Scientist: The target is an acyl carrier protein from Chloroflexota, possibly just one domain of it. Its sequence is MAIYSTPAEVSSEIEALVKEHVSMDVDLSPDTLLEDDLSVDSLERVELGVKLEKKFGISLPDDKIRQSATVGDLIQLVLDAQNASNVH

The starting binder is a nanobody, numbered sequentially along its chain: QVQLQESGGGLVQAGGSLRLSCAASGSTSGIFYMGWYRQAPGKEREQVAGIFDFGATYYADSVKGRFTISRDNDTVYLQMNSLKPEDTAVYYCAANVKRSSSYSDNDVYWGQGTQVTVSS

Here is the predicted structure of the unmutated complex.
Amino acid sequence: MAIYSTPAEVSSEIEALVKEHVSMDVDLSPDTLLEDDLSVDSLERVELGVKLEKKFGISLPDDKIRQSATVGDLIQLVLDAQNASNVH
Amino acid sequence: QVQLQESGGGLVQAGGSLRLSCAASGSTSGIFYMGWYRQAPGKEREQVAGIFDFGATYYADSVKGRFTISRDNDTVYLQMNSLKPEDTAVYYCAANVKRSSSYSDNDVYWGQGTQVTVSS
């Protein structure tokens, strides 16, 4: 059930998902901090990770989710997971 | 608003290398992603590689380990090593440019393409 979004689509879809998750219409950039800027703490990061897995049809290790500090980190994480699904 | 100039294509023997360049000019501040696509005769255009403004990269499975994308300001490069006849195609550069603060509000600009021919 992998959903293969293009890299530009991944950016757009993550933006929409994050805005929906935090219920805020804010400008996001790759440098936007999940915790300090958006108040996404460790519990919400796990919830966000589950939403990302469902949205993109991928598997995201919990340690990678916890290590993601910025919106840019989420984009990279999804791209890496999509590539891992395709390699084998 | 954004113009893309591709260069570096040509004829090369299998196993050889080429380096493609794509220089963006015009209103480039909104570029958030630049990529290389290719189209062989009778086939659909496919994305080969790309790079985000923040450094994240994408590679198609068919080129991983052989091609490397890099960026210097508004110019992206595609280093193509260990070329195979199957890599023969017209290679296009493209840029995604935000019109506003939202990623979903963007335009795609294309270069004119550069031919890469890999002889066996």
């Amino acid at each position: 059930m992998a959903i293969y979004s293009t890299p530009a689509e991944v950016s757009s879809e993550i933006e929409a998902l994050v805005k929906e998750h935090v219920s805020m219409d804010v400008d996001l950039s790759p440098d936007t901090l999940l915790e300090d800027d958006l108040s996404v703490d460790s519990l919400e990061r796990v919830e966000l990770g589950v939403k990302l897995e469902k949205k993109f049809g991928i598997s995201l290790p919990d340690d990678k989710i916890r290590q993601s500090a910025t919106v840019g980190d989420l984009i990279q994480l999804v791209l890496d997971a999509q590539n891992a699904s395709n390699v084998h | 608003q954004v113009q893309l100039q591709e260069s570096g294509g040509g004829l090369v023997q299998a196993g050889g290398s080429l380096r493609l360049s794509c220089a963006a000019s015009g209103s480039t501040s909104g570029i958030f992603y630049m990529g290389w696509y290719r189209q062989a005769p009778g086939k659909e255009r496919e994305q080969v590689a790309g790079i985000f403004d923040f450094g994240a990269t994408y590679y198609a499975d068919s080129v991983k380990g052989r091609f490397t994308i890099s960026r210097d300001n508004d110019t992206v490069y595609l280093q193509m090593n260990s070329l195979k006849p199957e890599d023969t195609a017209v290679y296009y550069c493209a840029a995604n440019v935000k019109r506003s603060s939202s990623y979903s509000d963007n335009d795609v600009y294309w270069g004119q393409g550069t031919q890469v021919t890999v002889s066996s």

Where does it sit?

Colleague: Against the target's helical stretches around P7 to E15 and V71 to A84, and the loop from D27 to P30. All structures and changes in binding here are computed predictions, unconfirmed by measurement.

Scientist: The binder's F52, in CDR2, rests against target P7, I75 and L79. What does F52->N do?

Colleague: Predicted affinity decreases, and the variant has no reliable placement. A small amide probably cannot cover that hydrophobic patch as a ring does.

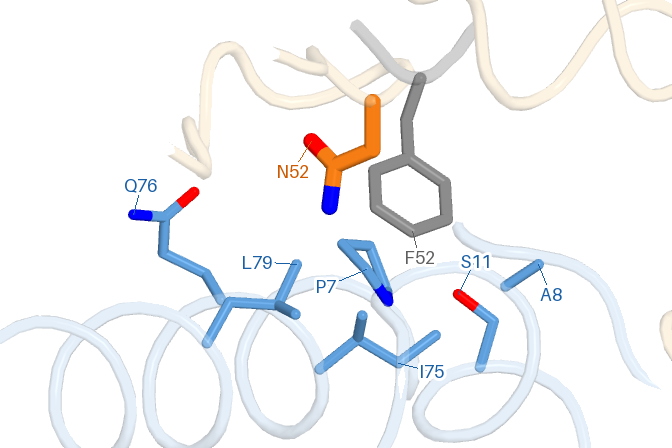
F52->N near target P7, I75 and L79, with the old side chain gray, the new one orange and target residues blue. Here and below, any dashes link polar atoms that lie close in one sampled model; only those that persist from model to model count as bonds in the text.

Scientist: What about Y58->F + Y59->Q? In CDR2, Y58 lies on target P7, while Y59 only grazes N83.

Colleague: Predicted affinity increases, making this the current lead. F58 keeps P7 and adds target Y4 and N83, while Q59 still only grazes N83. Losing the hydroxyl may let the ring settle closer, though neither swap is tested alone.

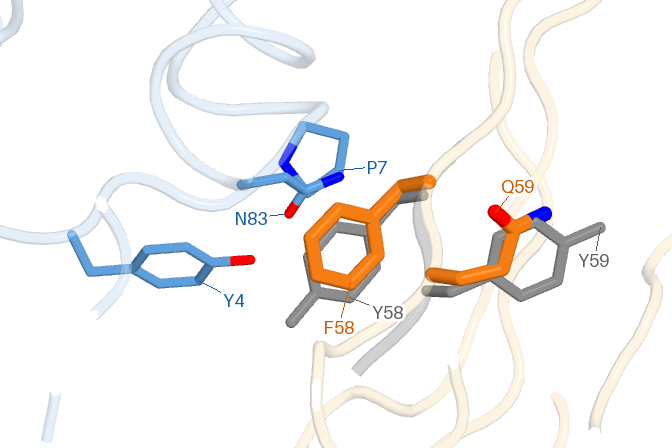
Y58->F + Y59->Q beside target Y4, P7 and N83.

Scientist: Then A56->F + F58->Y? A56 touches target Q76, and F58 has the contacts just described.

Colleague: Predicted affinity decreases sharply, leaving no dependable pose. A ring at 56 may crowd Q76, and the restored hydroxyl may add to the cost.

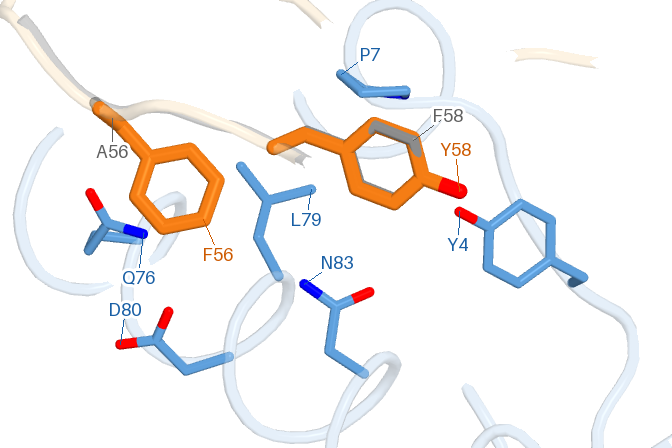
A56->F + F58->Y overlaid on the lead's pose, near target P7, Q76 and N83.

Scientist: How does Y33->F + F54->Y + S102->T fare? Y33 in CDR1 meets target P7, F54 in CDR2 covers P30, G72 and I75, and S102 in CDR3 hydrogen-bonds to E15.

Colleague: There is a large decrease in predicted affinity, and the docking becomes uncertain. Each swap is chemically modest, and the contacts don't reveal which matters.

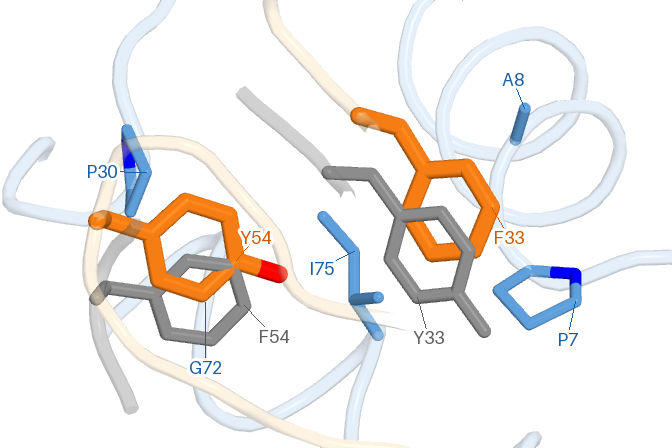
Y33->F + F54->Y near target P7, P30, G72 and I75.

Scientist: Take F52->R + S104->I. F52 sits on the hydrophobic patch, and S104 in CDR3 brushes target S12 and E15.

Colleague: Predicted affinity decreases steeply, with no clear binding position. Burying a charge against I75 and L79 is a likely cost, although the bulkier I104 could contribute.

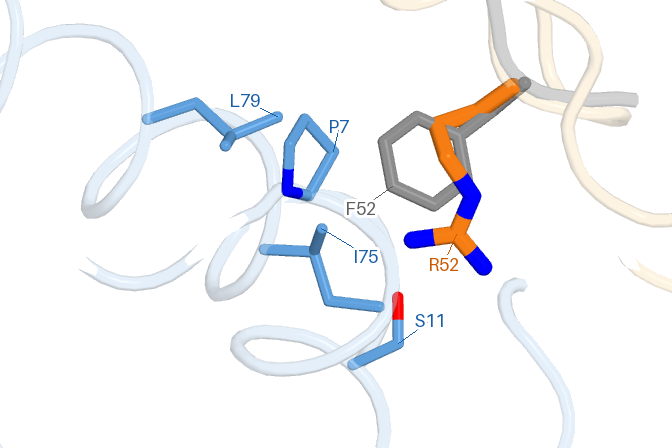
F52->R overlaid on the lead's pose, near target P7, I75 and L79.

Scientist: S101 in CDR3 touches and hydrogen-bonds to target D27. What happens with S101->K?

Colleague: Predicted affinity is essentially unchanged, so the swap is not kept. K101 forms a salt bridge with D27, and binder Q59 gains a backbone hydrogen bond to N83. The charge pair may only repay the lost serine bond and the cost of shedding water.

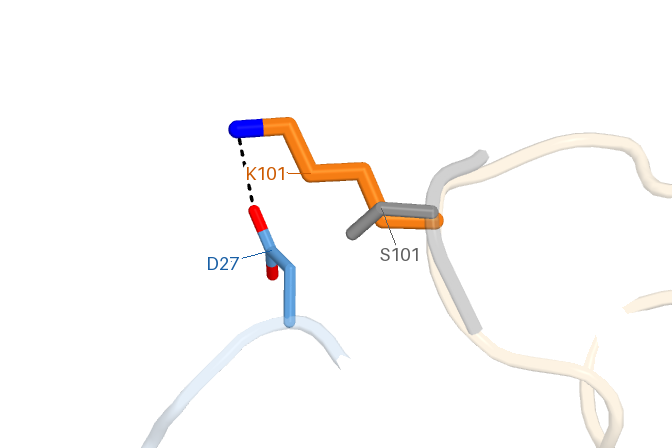
S101->K beside target D27.

Scientist: And Y33->N + F58->P? Both old rings lean on target P7, with F58 also reaching Y4 and N83.

Colleague: Predicted affinity decreases greatly, and no convincing complex emerges. Both rings are gone from P7, and proline may also distort the binder's backbone.

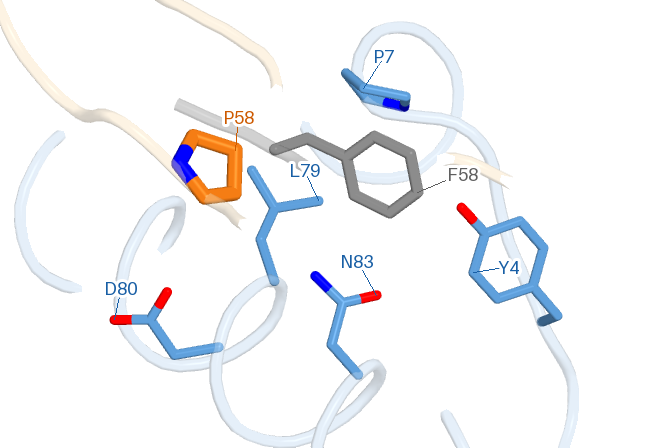
F58->P near target Y4, P7 and N83.

Scientist: Consider Y33->M + F52->D. These residues share target P7, and F52 also covers I75 and L79.

Colleague: The decrease in predicted affinity is large, with the pose unresolved. A carboxylate probably suits that nonpolar surface poorly, but methionine's share cannot be separated out.

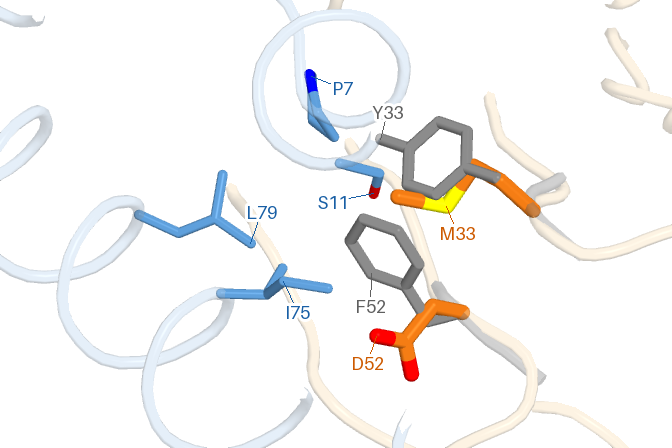
Y33->M + F52->D overlaid on the lead's pose, near target P7, I75 and L79.

Scientist: What of F54->M + Y103->F? F54 covers target P30, G72 and I75. Y103 in CDR3 lies along S11, S12, E15 and P30, with a backbone hydrogen bond to E15.

Colleague: Predicted affinity decreases sharply, and the placement is unreliable. Flexible methionine may replace a flat ring poorly, while F103 offers a little less surface and no polar group.

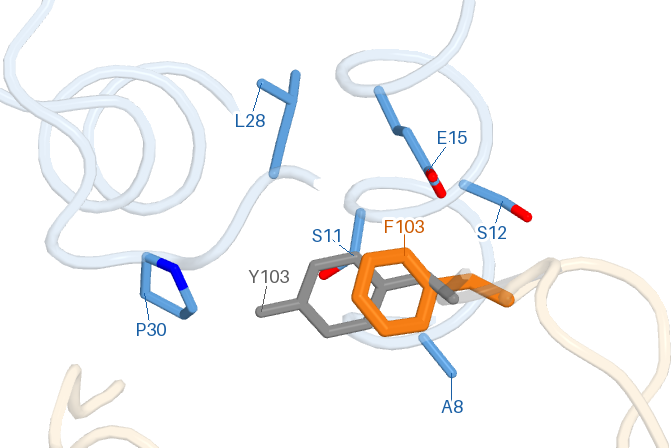
Y103->F near target S11, S12, E15 and P30.

Scientist: How about Y33->Q + F58->L, again replacing rings that touch target P7?

Colleague: Predicted affinity decreases a great deal, without a trustworthy pose. Leucine remains hydrophobic, so flat aromatic faces may matter here, or the loss may come mainly from Q33.

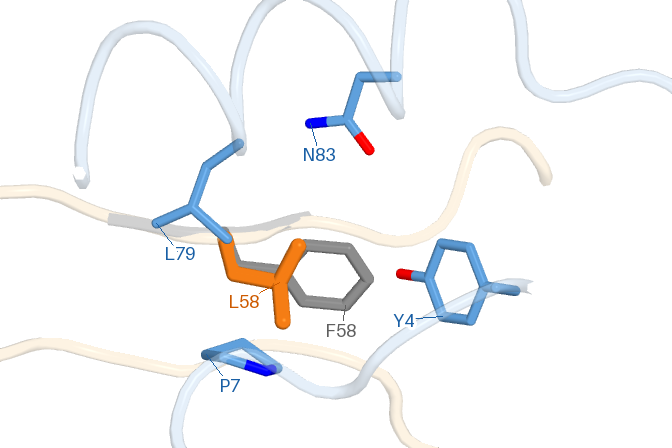
F58->L overlaid on the lead's pose, near target Y4, P7 and N83.

Scientist: Now F32->Y + S101->G + Y103->F. F32 in CDR1 touches target A8, S101 bonds to D27, and Y103 spans S11, S12, E15 and P30.

Colleague: Predicted affinity decreases, and the binding position is unclear. Glycine gives up the side-chain bond to D27 and may loosen the loop, but either aromatic swap could also be responsible.

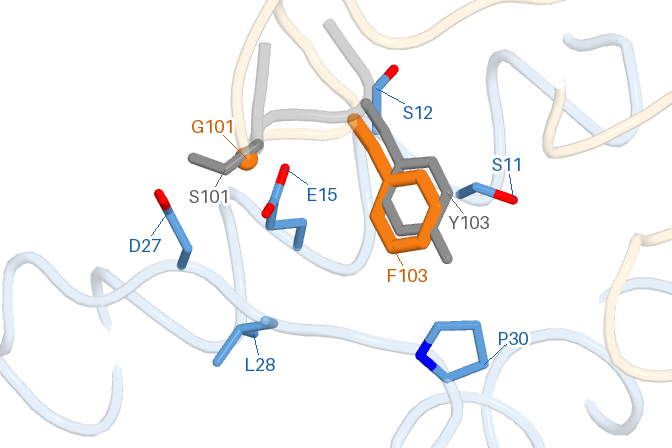
S101->G + Y103->F near target S11, E15, D27 and P30.

Scientist: What does F32->D + S102->I do? F32 contacts target A8, and S102 hydrogen-bonds to E15.

Colleague: It brings a steep decrease in predicted affinity and no settled pose. Isoleucine has no hydroxyl to offer E15, and D32 adds negative charge near an acidic target, so both are plausible causes.

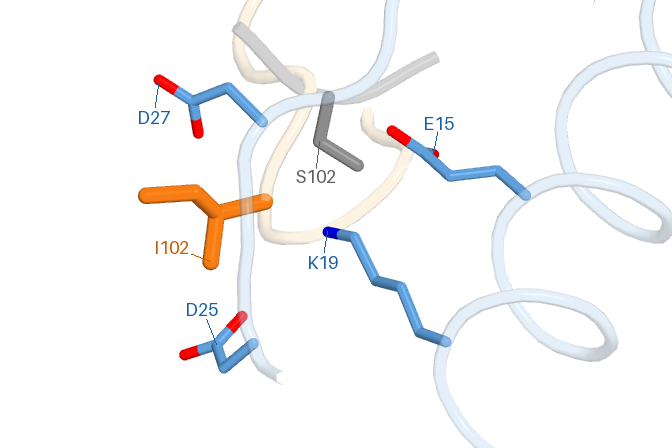
S102->I overlaid on the lead's pose, near target E15, K19 and D27.

Scientist: And Y103->W alone, where the tyrosine lies along target S11, S12, E15 and P30?

Colleague: Predicted affinity increases, and this becomes the current lead. W103 retains those contacts and the backbone bond to E15, while reaching target S29, V71 and I75. Binder F52 also picks up S11. The larger ring seems to fill the space between the helices and the loop more fully.

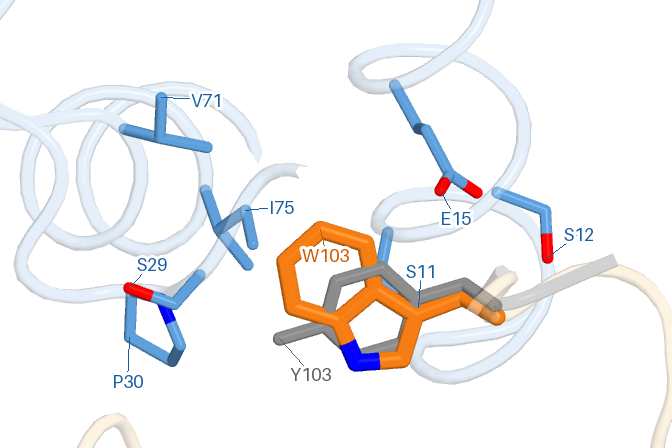
Y103->W among target S11, E15, S29, P30, V71 and I75.

Scientist: What about F32->I + S102->H, at the contacts with target A8 and E15?

Colleague: Predicted affinity decreases greatly, and the docking is in doubt. Histidine can hydrogen-bond but may be too large for serine's place. Losing the ring at 32 could matter too.

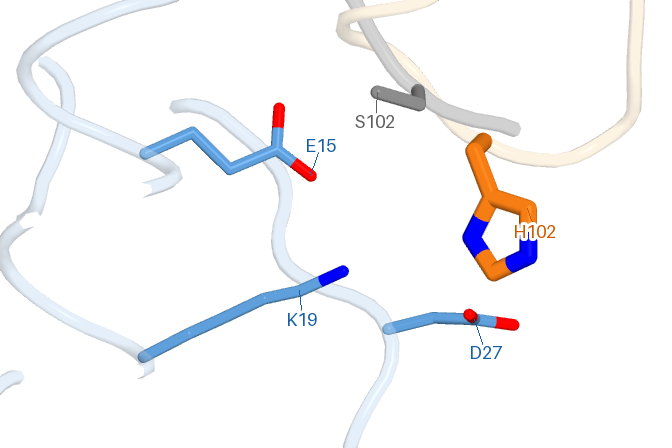
S102->H near target E15, K19 and D27.

Scientist: Take F54->Q + G55->P + S104->D. F54 covers target P30, G72 and I75, its neighbor G55 has no lasting contact, and S104 skims S12 and E15.

Colleague: A large decrease in predicted affinity follows, with no credible pose. Glutamine gives up hydrophobic packing, proline may strain the CDR2 turn, and aspartate may repel E15. Any of these could explain it.

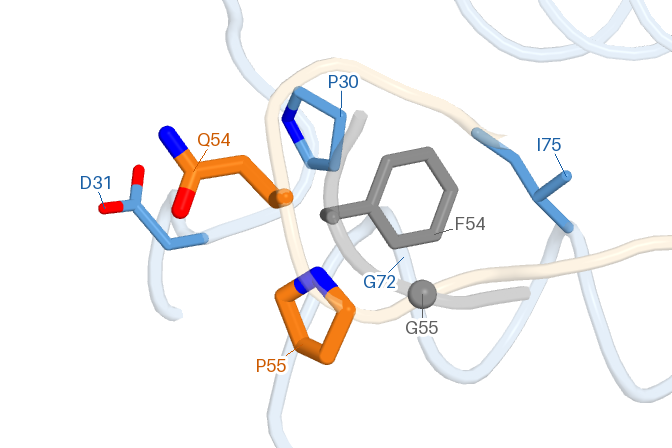
F54->Q + G55->P near target P30, G72 and I75.

Scientist: How does F52->Y + S101->N + S104->A fare? F52 contacts target P7, S11, I75 and L79, S101 bonds to D27, and S104 lightly meets S12 and E15.

Colleague: Predicted affinity increases greatly, giving a new current lead. Y52 still rests on S11, I75 and L79, and now hydrogen-bonds to the target backbone at P7, A8 and S11. N101 touches and bonds to D27, while A104 makes a backbone hydrogen bond to E15. Binder Y33 takes over the A8 contact from F32. Adding a hydroxyl while keeping the ring plausibly helps, but no swap here can take sole credit.

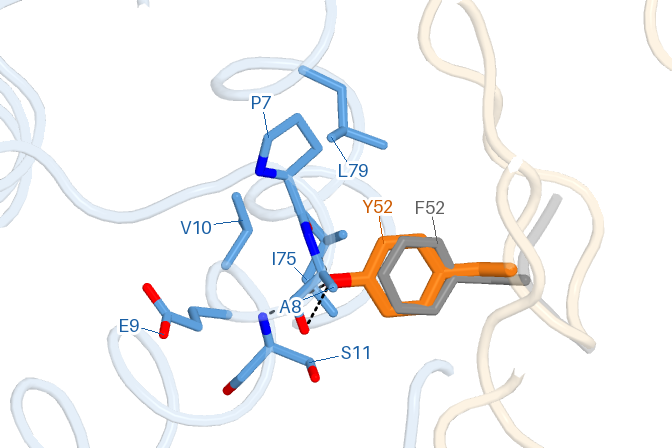
F52->Y beside target P7, A8, S11, I75 and L79.

Scientist: And K98->L + S100->T? Neither CDR3 residue has a persistent target contact.

Colleague: Predicted affinity holds about steady, so the current lead stays. The new residues also make no lasting contact, which probably explains the lack of effect.

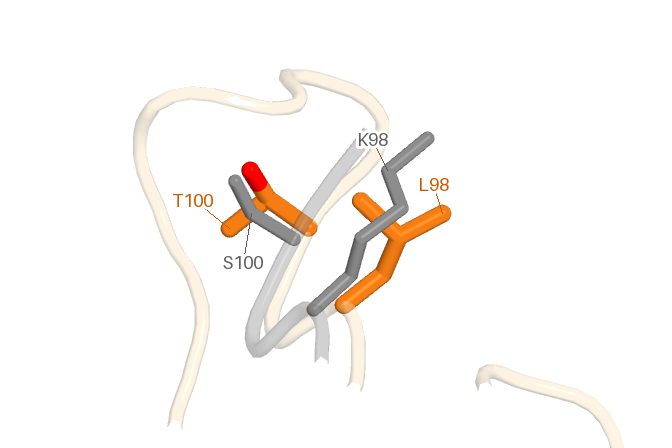
K98->L + S100->T, with no target residue close enough to draw.

Scientist: Which design is best overall?

Colleague: The one carrying F52->Y + Y58->F + Y59->Q + S101->N + Y103->W + S104->A. Its predicted affinity is far above the start's, and its interface is modelled with confidence. Its sequence is QVQLQESGGGLVQAGGSLRLSCAASGSTSGIFYMGWYRQAPGKEREQVAGIYDFGATFQADSVKGRFTISRDNDTVYLQMNSLKPEDTAVYYCAANVKRSNSWADNDVYWGQGTQVTVSS

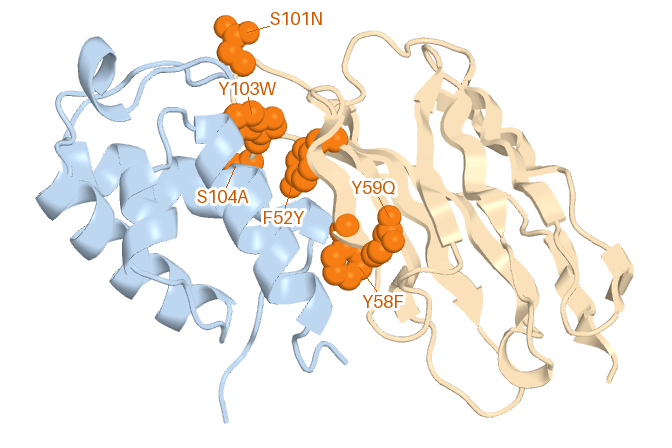
The final complex, with the target pale blue, the binder pale orange and side chains that differ from the start as orange spheres.

Scientist: So what does this target want from a binder?

Colleague: The predictions favor an aromatic core. Binder Y52 covers target I75 and L79 while bonding to the backbone around P7 to S11, and W103 reaches from S11 and E15 across to P30, V71 and I75. Around them, F54 lies over P30, G72 and I75, and Y33 and F58 meet P7.

At the acidic edge, they favor small neutral side chains: N101 bonding to target D27, S102 bonding to E15, and A104 adding a backbone bond there. Binder T57 and Q59 make backbone bonds to target Q76 and N83, and A56 fits against Q76.

They argue against trading the rings for small, flexible or charged side chains, adding bulk at 56 or 102, or putting proline in CDR2, though most of that evidence comes from combined swaps. A salt bridge from 101 and the swaps at 98 and 100 bring no predicted gain.